Biochemist: The target is a histidine kinase/HSP90-like ATPase domain-containing protein from Sphingobacteriaceae.

Target sequence: MHTRYSGKYFTFINVSTALTSSLKQVLEYIEENLADFAYAEDIYFKTKAIITELLTNGFKHAGAETVNISIDIDPQYITIVKTDYGIPFPLVVSGSPQGTKTMLSYDIMHHLYAINLNARQVKFLVEDIIGDETDIKGVGEHFGLLIITKCSEEFIYDFDEASKLNTFTAKVKLPPPAHV

Starting minibinder: MKTKEEKFFLRLFVLFKIIDDDDGDDDDFLRARSQLYDGDDDDGFVEEILSSSSSDDIELFSYLFSKIFL

In silico complex, binder last:
Amino acid sequence: MHTRYSGKYFTFINVSTALTSSLKQVLEYIEENLADFAYAEDIYFKTKAIITELLTNGFKHAGAETVNISIDIDPQYITIVKTDYGIPFPLVVSGSPQGTKTMLSYDIMHHLYAINLNARQVKFLVEDIIGDETDIKGVGEHFGLLIITKCSEEFIYDFDEASKLNTFTAKVKLPPPAHV
Amino acid sequence: MKTKEEKFFLRLFVLFKIIDDDDGDDDDFLRARSQLYDGDDDDGFVEEILSSSSSDDIELFSYLFSKIFL
């Protein structure tokens, strides 16, 4: 008896003219591997949102010639990893102490935070905060990260100072298999 | 007048429709992405995408959007 495992690695040229074709390639792979799962539409929606924002986020952090996407599917998760050698995410580079919780954006429905896990990693989370703030500001700059975080069970950024590698990792929870 | 939730819904829906369009290209994707996330959108562009969409597509998207964001 074998547990289902699937994985694929993509390398894309980081140019605006290849963006739609890159998205379609990754999404076709995921769709082909979700045919056996209940709630495939829900999972496809989440992965589409995550990959869209990861690829367009990498484009905004210009300097990288290529971007890599790794998709790994196991019985519990789809793990989506984006890596590049572009300019690091400023929040981590700022050197905030471990455990620091930084608010990245505000809106009425959601507040997006980053938590420094250590010197090179932050974890993203969203909280519903009601009643303390009436001003709606900051949503536009980190809207993509908010979308990824809401669609993910876990979303983590890692910057390796030695290699200059950026890594974004999003995990999407899968339902149990339809058969035992 | 549209609420923030309605604008969020419309912006994401338009982006997904462009990705799913067989004839869609990267200029339309980048235009939609820039307008939707930079906050200065052209309602004519959004309305054009909406008018070309089936009610079944809108209903499915609305259901999934509500499960995730609301």
């Amino acid at each position: 008896m074998h547990t289902r495992y699937s994985g694929k690695y993509f390398t894309f040229i980081n140019v605006s003219t290849a963006l739609t074709s890159s998205l379609k390639q990754v999404l076709e792979y995921i769709e082909e591997n979700l045919a056996d799962f209940a709630y495939a539409e829900d999972i496809y929606f989440k992965t589409k949102a995550i990959i869209t924002e990861l690829l367009t986020n990498g484009f905004k952090h210009a300097g990288a010639e290529t971007v890599n996407i790794s998709i790994d599917i196991d019985p519990q998760y789809i793990t989506i990893v984006k890596t590049d050698y572009g300019i690091p995410f400023p929040l981590v580079v700022s050197g905030s102490p471990q455990g620091t919780k930084t608010m990245l954006s505000y809106d009425i429905m959601h507040h997006l935070y980053a938590i420094n896990l250590n010197a090179r990693q932050v974890k993203f989370l969203v909280e519903d905060i009601i009643g303390d703030e009436t001003d709606i500001k900051g949503v536009g700059e980190h809207f993509g990260l908010l979308i990824i975080t809401k669609c993910s069970e876990e979303f983590i950024y890692d910057f390796d100072e030695a290699s200059k590698l950026n890594t974004f990792t999003a995990k999407v929870k899968l339902p149990p298999p339809a058969h035992v | 007048m549209k609420t923030k939730e309605e604008k969020f819904f419309l912006r994401l829906f338009v982006l997904f429709k462009i990705i799913d369009d067989d004839d869609g290209d990267d200029d339309d994707f980048l235009r939609a992405r820039s307008q939707l996330y930079d906050g200065d959108d052209d309602d004519g562009f959004v309305e054009e995408i909406l008018s070309s969409s089936s009610s079944d597509d809108i209903e499915l998207f609305s259901y999934l959007f509500s499960k995730i964001f609301l």

Structural biologist: All structures and outcomes here come from computation, not experiment.

Biochemist: Would a binder with F29L and L64Y outcompete the starting design?

Structural biologist: Plausibly not; the predictions look evenly matched, so we keep the start as the working design. The binder's F29 lies against target L19, L23, T52 and T56, while the smaller leucine reaches only L19. Tyrosine at 64 covers target E41, D42 and F45, as leucine does. Both changes may be tolerated, or their effects may cancel.

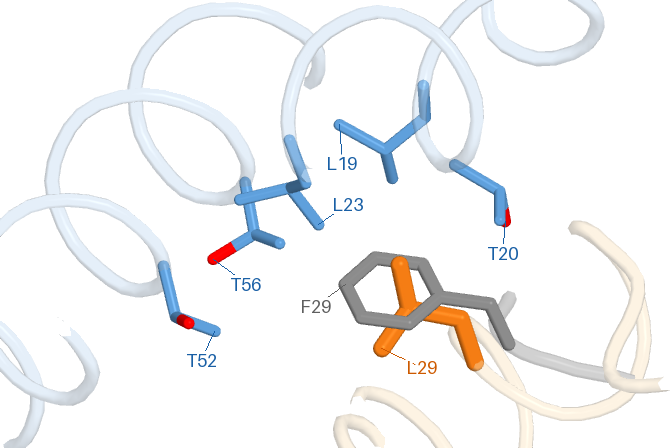
F29L beside target L19, L23, T52 and T56, with the old side chain gray, the new one orange and target residues blue. The close-ups each come from a single predicted structure, whose polar contacts are dashed; a bond that most other predictions lack is treated as absent in the text.

Biochemist: Is the Y37H, L64I mutant a tighter or a looser binder?

Structural biologist: Tighter, by prediction, and it becomes the working design. Histidine in helix 2 preserves tyrosine's hydrogen bond to target E53 and its contact with F143, but gives up I147. Isoleucine in helix 4 retains leucine's partners, and the neighbouring F65 now meets target F45. The fit may be snugger, though neither change can take the credit alone.

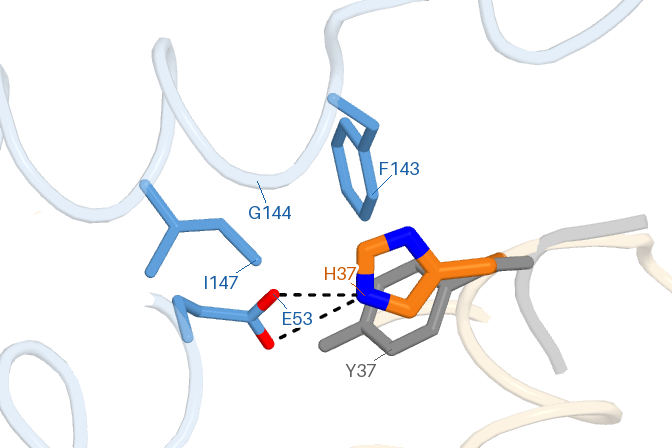
Y37H with target E53, F143 and I147.

Biochemist: Does D26N with D57E improve binding, or is it a liability?

Structural biologist: It improves predicted binding, and both changes carry forward. Asparagine in helix 2 keeps aspartate's contacts with target T17 and T20 and adds a hydrogen bond to the S16 backbone. Its amide can donate hydrogen bonds, unlike a carboxylate, which may explain the gain. Position 57 has no lasting target contact either way.

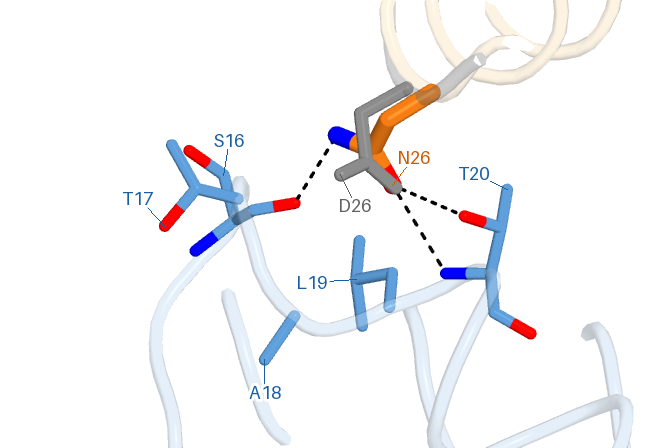
D26N with target S16, T17 and T20.

Biochemist: Would L15T with I64T outcompete the working design?

Structural biologist: No, it would plausibly lose, so we drop it. The binder's L15 only grazes target T52, and threonine loses even that. At 64, threonine keeps target F45 but no longer reaches E41 or D42. Contacts shift elsewhere too, including a new salt bridge from binder R11 to target E53, but apparently don't compensate.

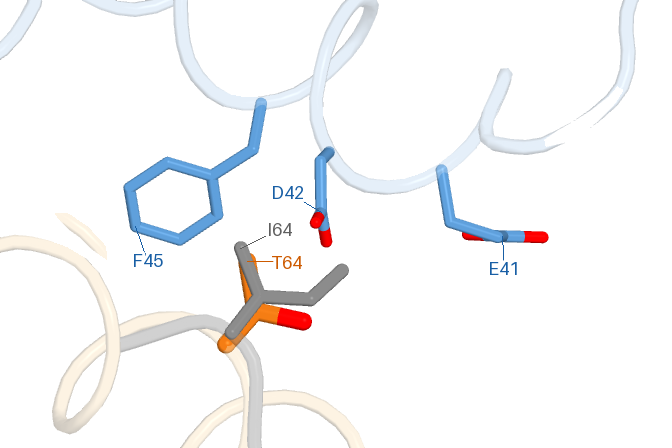
I64T with target E41, D42 and F45.

Biochemist: Tighter or looser with H37R and F65M?

Structural biologist: Much looser, in the prediction, and we discard it. No reliable complex emerges, so I can only reason from the old contacts. Arginine could pair with target E53 but may be too long for histidine's place beside F143. Methionine removes an aromatic ring from against target F45.

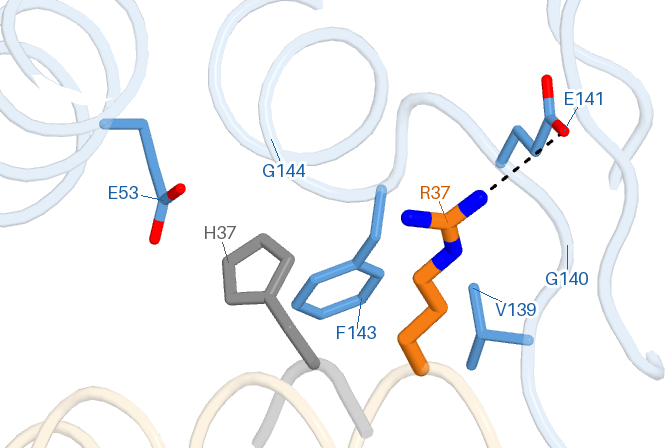
H37R with target E53 and F143.

Biochemist: Do F8K and F16V help or hurt?

Structural biologist: They're a severe predicted liability, so the working design stands. In helix 1, F8 rests on target F143 and I147, and F16 on F45, K48 and A49. The mutant can't be placed with confidence, perhaps because lysine brings charge to a greasy patch and valine is too short to replace a ring.

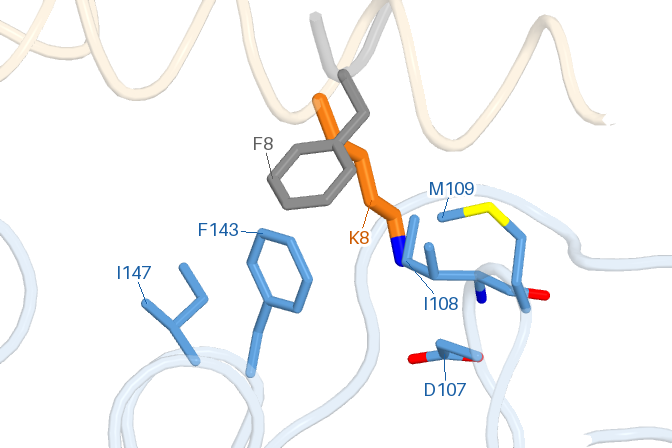
F8K, laid onto the earlier design's pose, near target M109, F143 and I147.

Biochemist: Could the I64M, K67Y mutant outcompete the working design?

Structural biologist: No, it's expected to lose badly and is set aside. Its binding position is uncertain. Tyrosine cannot reproduce the salt bridge from binder K67 to target D42, and flexible methionine replaces isoleucine against E41, D42 and F45. Either could be responsible.

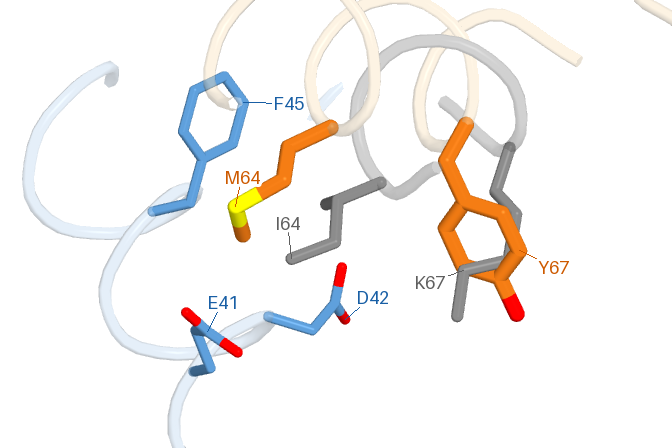
I64M and K67Y with target E41, D42 and F45.

Biochemist: Is K4E with H37E tighter or looser?

Structural biologist: Far looser, as modelled, so neither stays. The binder's K4 hydrogen bonds to the backbone of target I136, whereas glutamate merely brushes that area. E37 finds a salt bridge with target K60 and touches V139, but abandons E53 and F143. Repulsion from E53 may redirect it. Binder F8 also loses target I147.

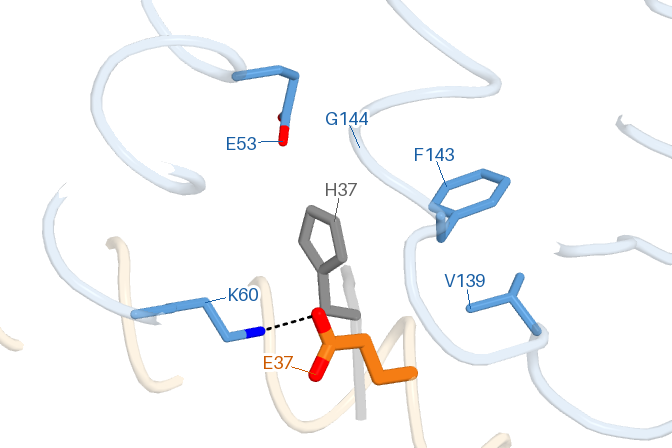
H37E with target E53, K60, V139 and F143.

Biochemist: Are F16L and F69L an improvement or a liability?

Structural biologist: A major predicted liability, and we leave them behind. Both binder rings touch target F45, and F69, in helix 4, also lies on I147 and K150. No trustworthy arrangement is found with the leucines, suggesting that hydrophobicity alone isn't enough at one or both sites.

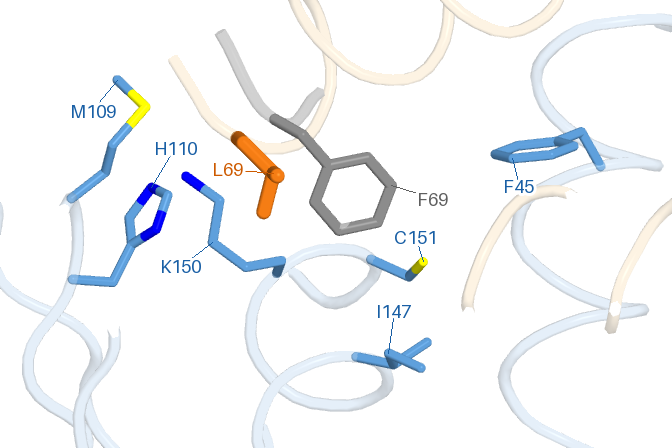
F69L with target F45, I147 and K150.

Biochemist: Would R33L with D38N outcompete the working design?

Structural biologist: Yes, plausibly it would, and this prediction makes it the new working design. In helix 2, R33 forms a salt bridge with target E53 and a hydrogen bond with T56, but sits near the like-charged K60. Leucine simply nestles against T56, and binder H37 now packs against E53 and T56. Relieving the repulsion may outweigh the lost bonds. D38N gives up a faint touch on target V139, and its share is unknown.

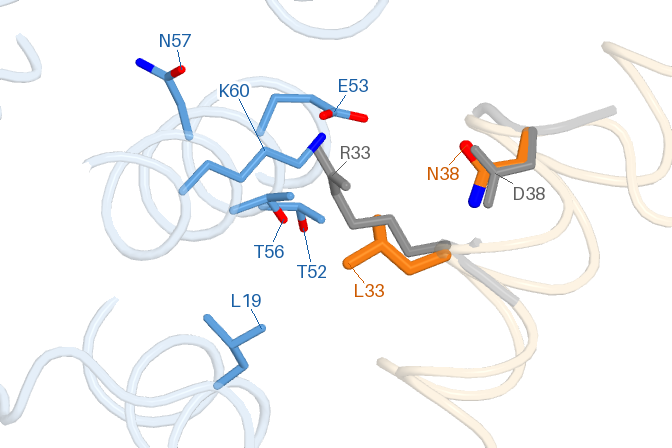
R33L and D38N with target E53, T56 and K60.

Biochemist: Does L60A with F65M bind more tightly or more loosely?

Structural biologist: Far more loosely, by prediction, so we don't keep it. The complex is too uncertain to read. In helix 4, alanine trims the side chain lying on target E41, and methionine again removes a ring from F45. Both mutants containing F65M fare badly, which casts suspicion on it without isolating it.

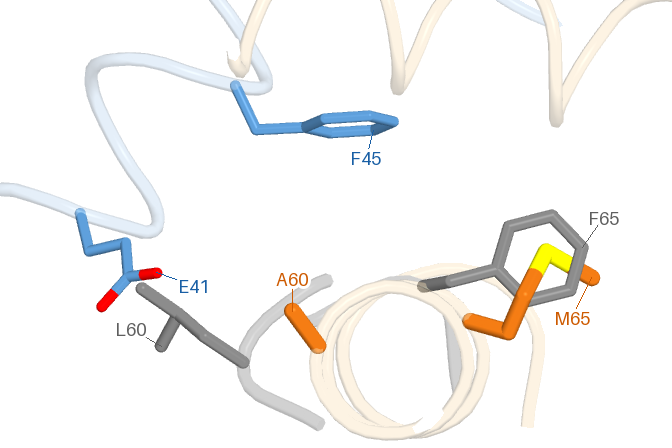
F65M and L60A with target E41 and F45.

Biochemist: Do D21K and I64V improve binding or impair it?

Structural biologist: They impair predicted binding greatly and are dropped. No dependable bound structure appears. The binder's loop residue D21 makes a backbone hydrogen bond to target K24, so lysine would put like charges close together. Valine shortens the side chain covering target E41, D42 and F45.

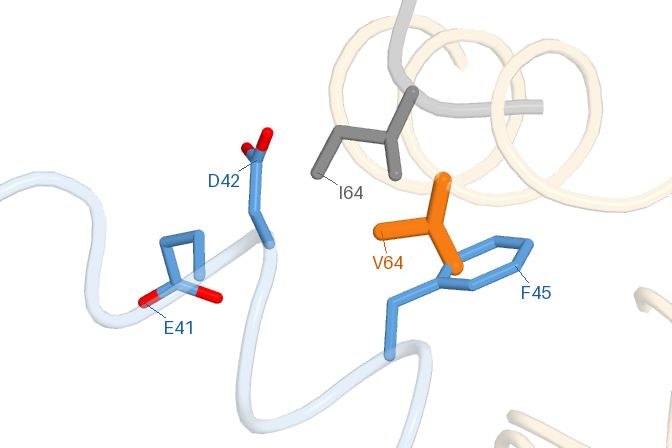
I64V, laid onto the earlier design's pose, with target E41, D42 and F45.

Biochemist: Would S52K with L60N beat the working design?

Structural biologist: Yes, it's predicted to, and we adopt both. Position 52, in helix 3, has no stable target contact before or after, and N60 only skims target E41 where leucine packed against it. The contacts don't explain the gain. Leucine does look dispensable here, which points further toward F65M in the L60A mutant.

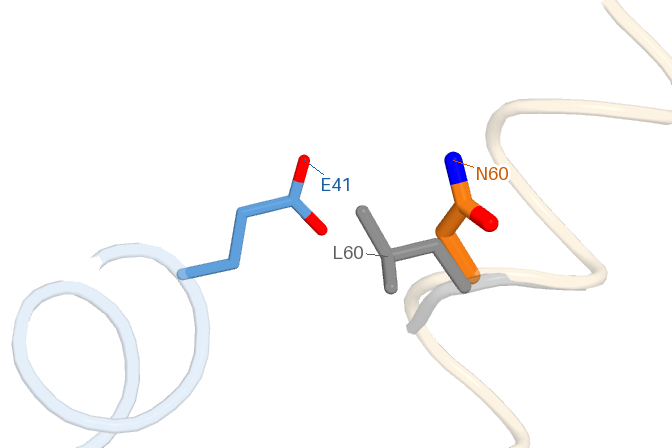
L60N beside target E41.

Biochemist: Tighter or looser with F16Q and F69Y?

Structural biologist: The prediction is much looser, so both phenylalanines stay. Glutamine hydrogen bonds to the backbone of target F45 and still touches F45 and K48, but loses A49. Tyrosine keeps target F45 and K150 and makes a backbone hydrogen bond to H110, but loses I147. Binder F65 also leaves F45. The new polar bonds seem a poor trade for nonpolar packing.

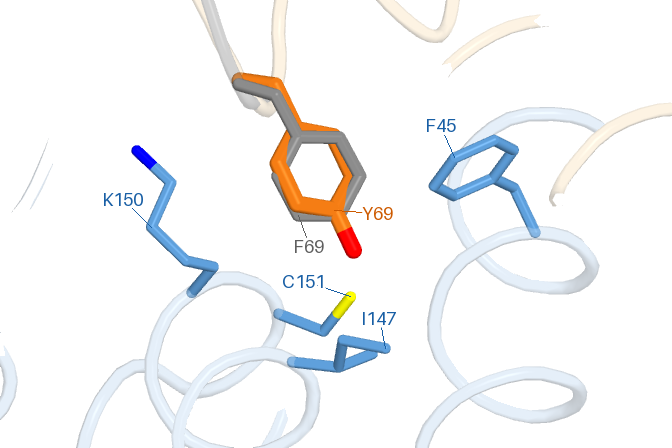
F69Y with target F45, I147 and K150.

Biochemist: Is R11Y with F69E a benefit or a liability?

Structural biologist: A large computed liability, and it isn't kept. The mutant has no convincing placement. Binder R11, in helix 1, has no persistent target contact, so I suspect F69E more. Glutamate might pair with target K150, but it puts charge beside F45 and I147.

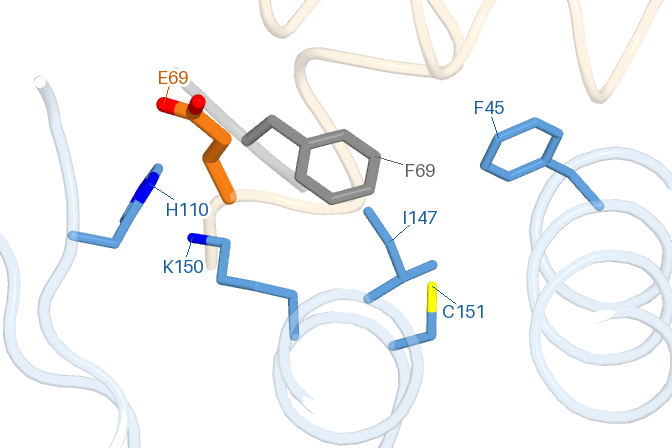
F69E with target F45, I147 and K150.

Biochemist: Would E5M with F61V outcompete the working design?

Structural biologist: No, it's expected to lose by a wide margin, and we discard it. The binder's E5 leans on target M109, and F61 on F45. Methionine seems a reasonable neighbour for M109, so losing the ring is likelier to be the problem, but the modelled complex is too unreliable to tell.

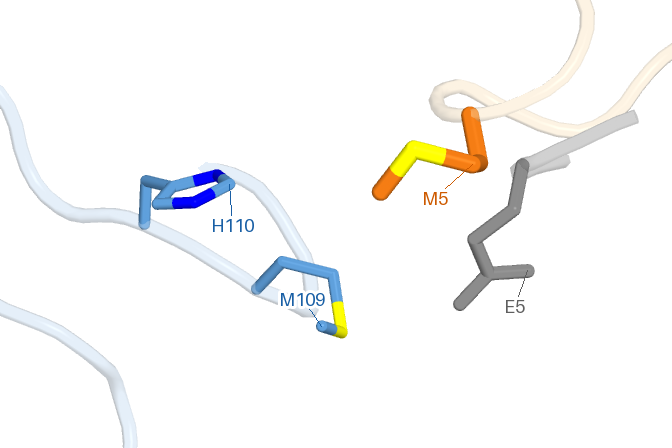
E5M with target M109 and H110.

Biochemist: Which design is best overall?

Structural biologist: The one carrying D26N, R33L, Y37H, D38N, S52K, D57E, L60N and L64I. It is predicted to bind far better than the start, with a confidently modelled interface.

Final sequence: MKTKEEKFFLRLFVLFKIIDDDDGDNDDFLRALSQLHNGDDDDGFVEEILSKSSSDEIENFSYIFSKIFL

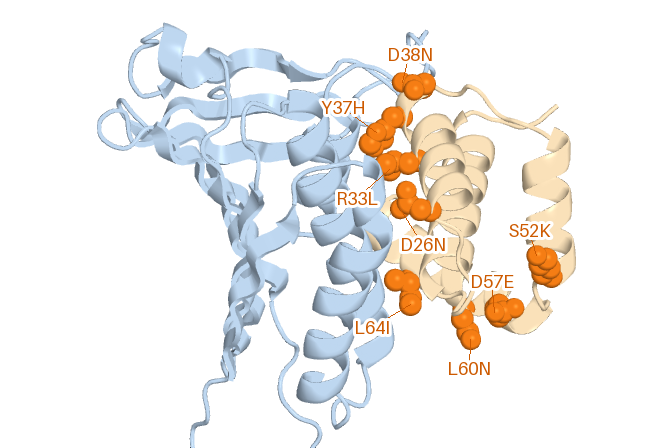
The final complex, with the target pale blue, the binder pale orange and side chains that differ from the start as orange spheres.

Biochemist: What does this target want from a binder?

Structural biologist: The predictions favor a hydrophobic cluster around target F45, made of binder F16, F61, F65 and F69 with I64, while F8 and F69 cover target I147 and F8 covers F143. Along helix 2, they favor a neutral amide at 26 for target S16 and T20, leucine at 33 against T56, and histidine at 37 bonding to E53. The binder's D20 and K67 supply complementary charges for target K48 and D42.

They disfavor shrinking the cluster's rings or making them polar, shortening I64, putting arginine or glutamate at 37, and placing positive charge beside target K24 or K60. Since every change comes paired with another, each single-position preference remains an inference.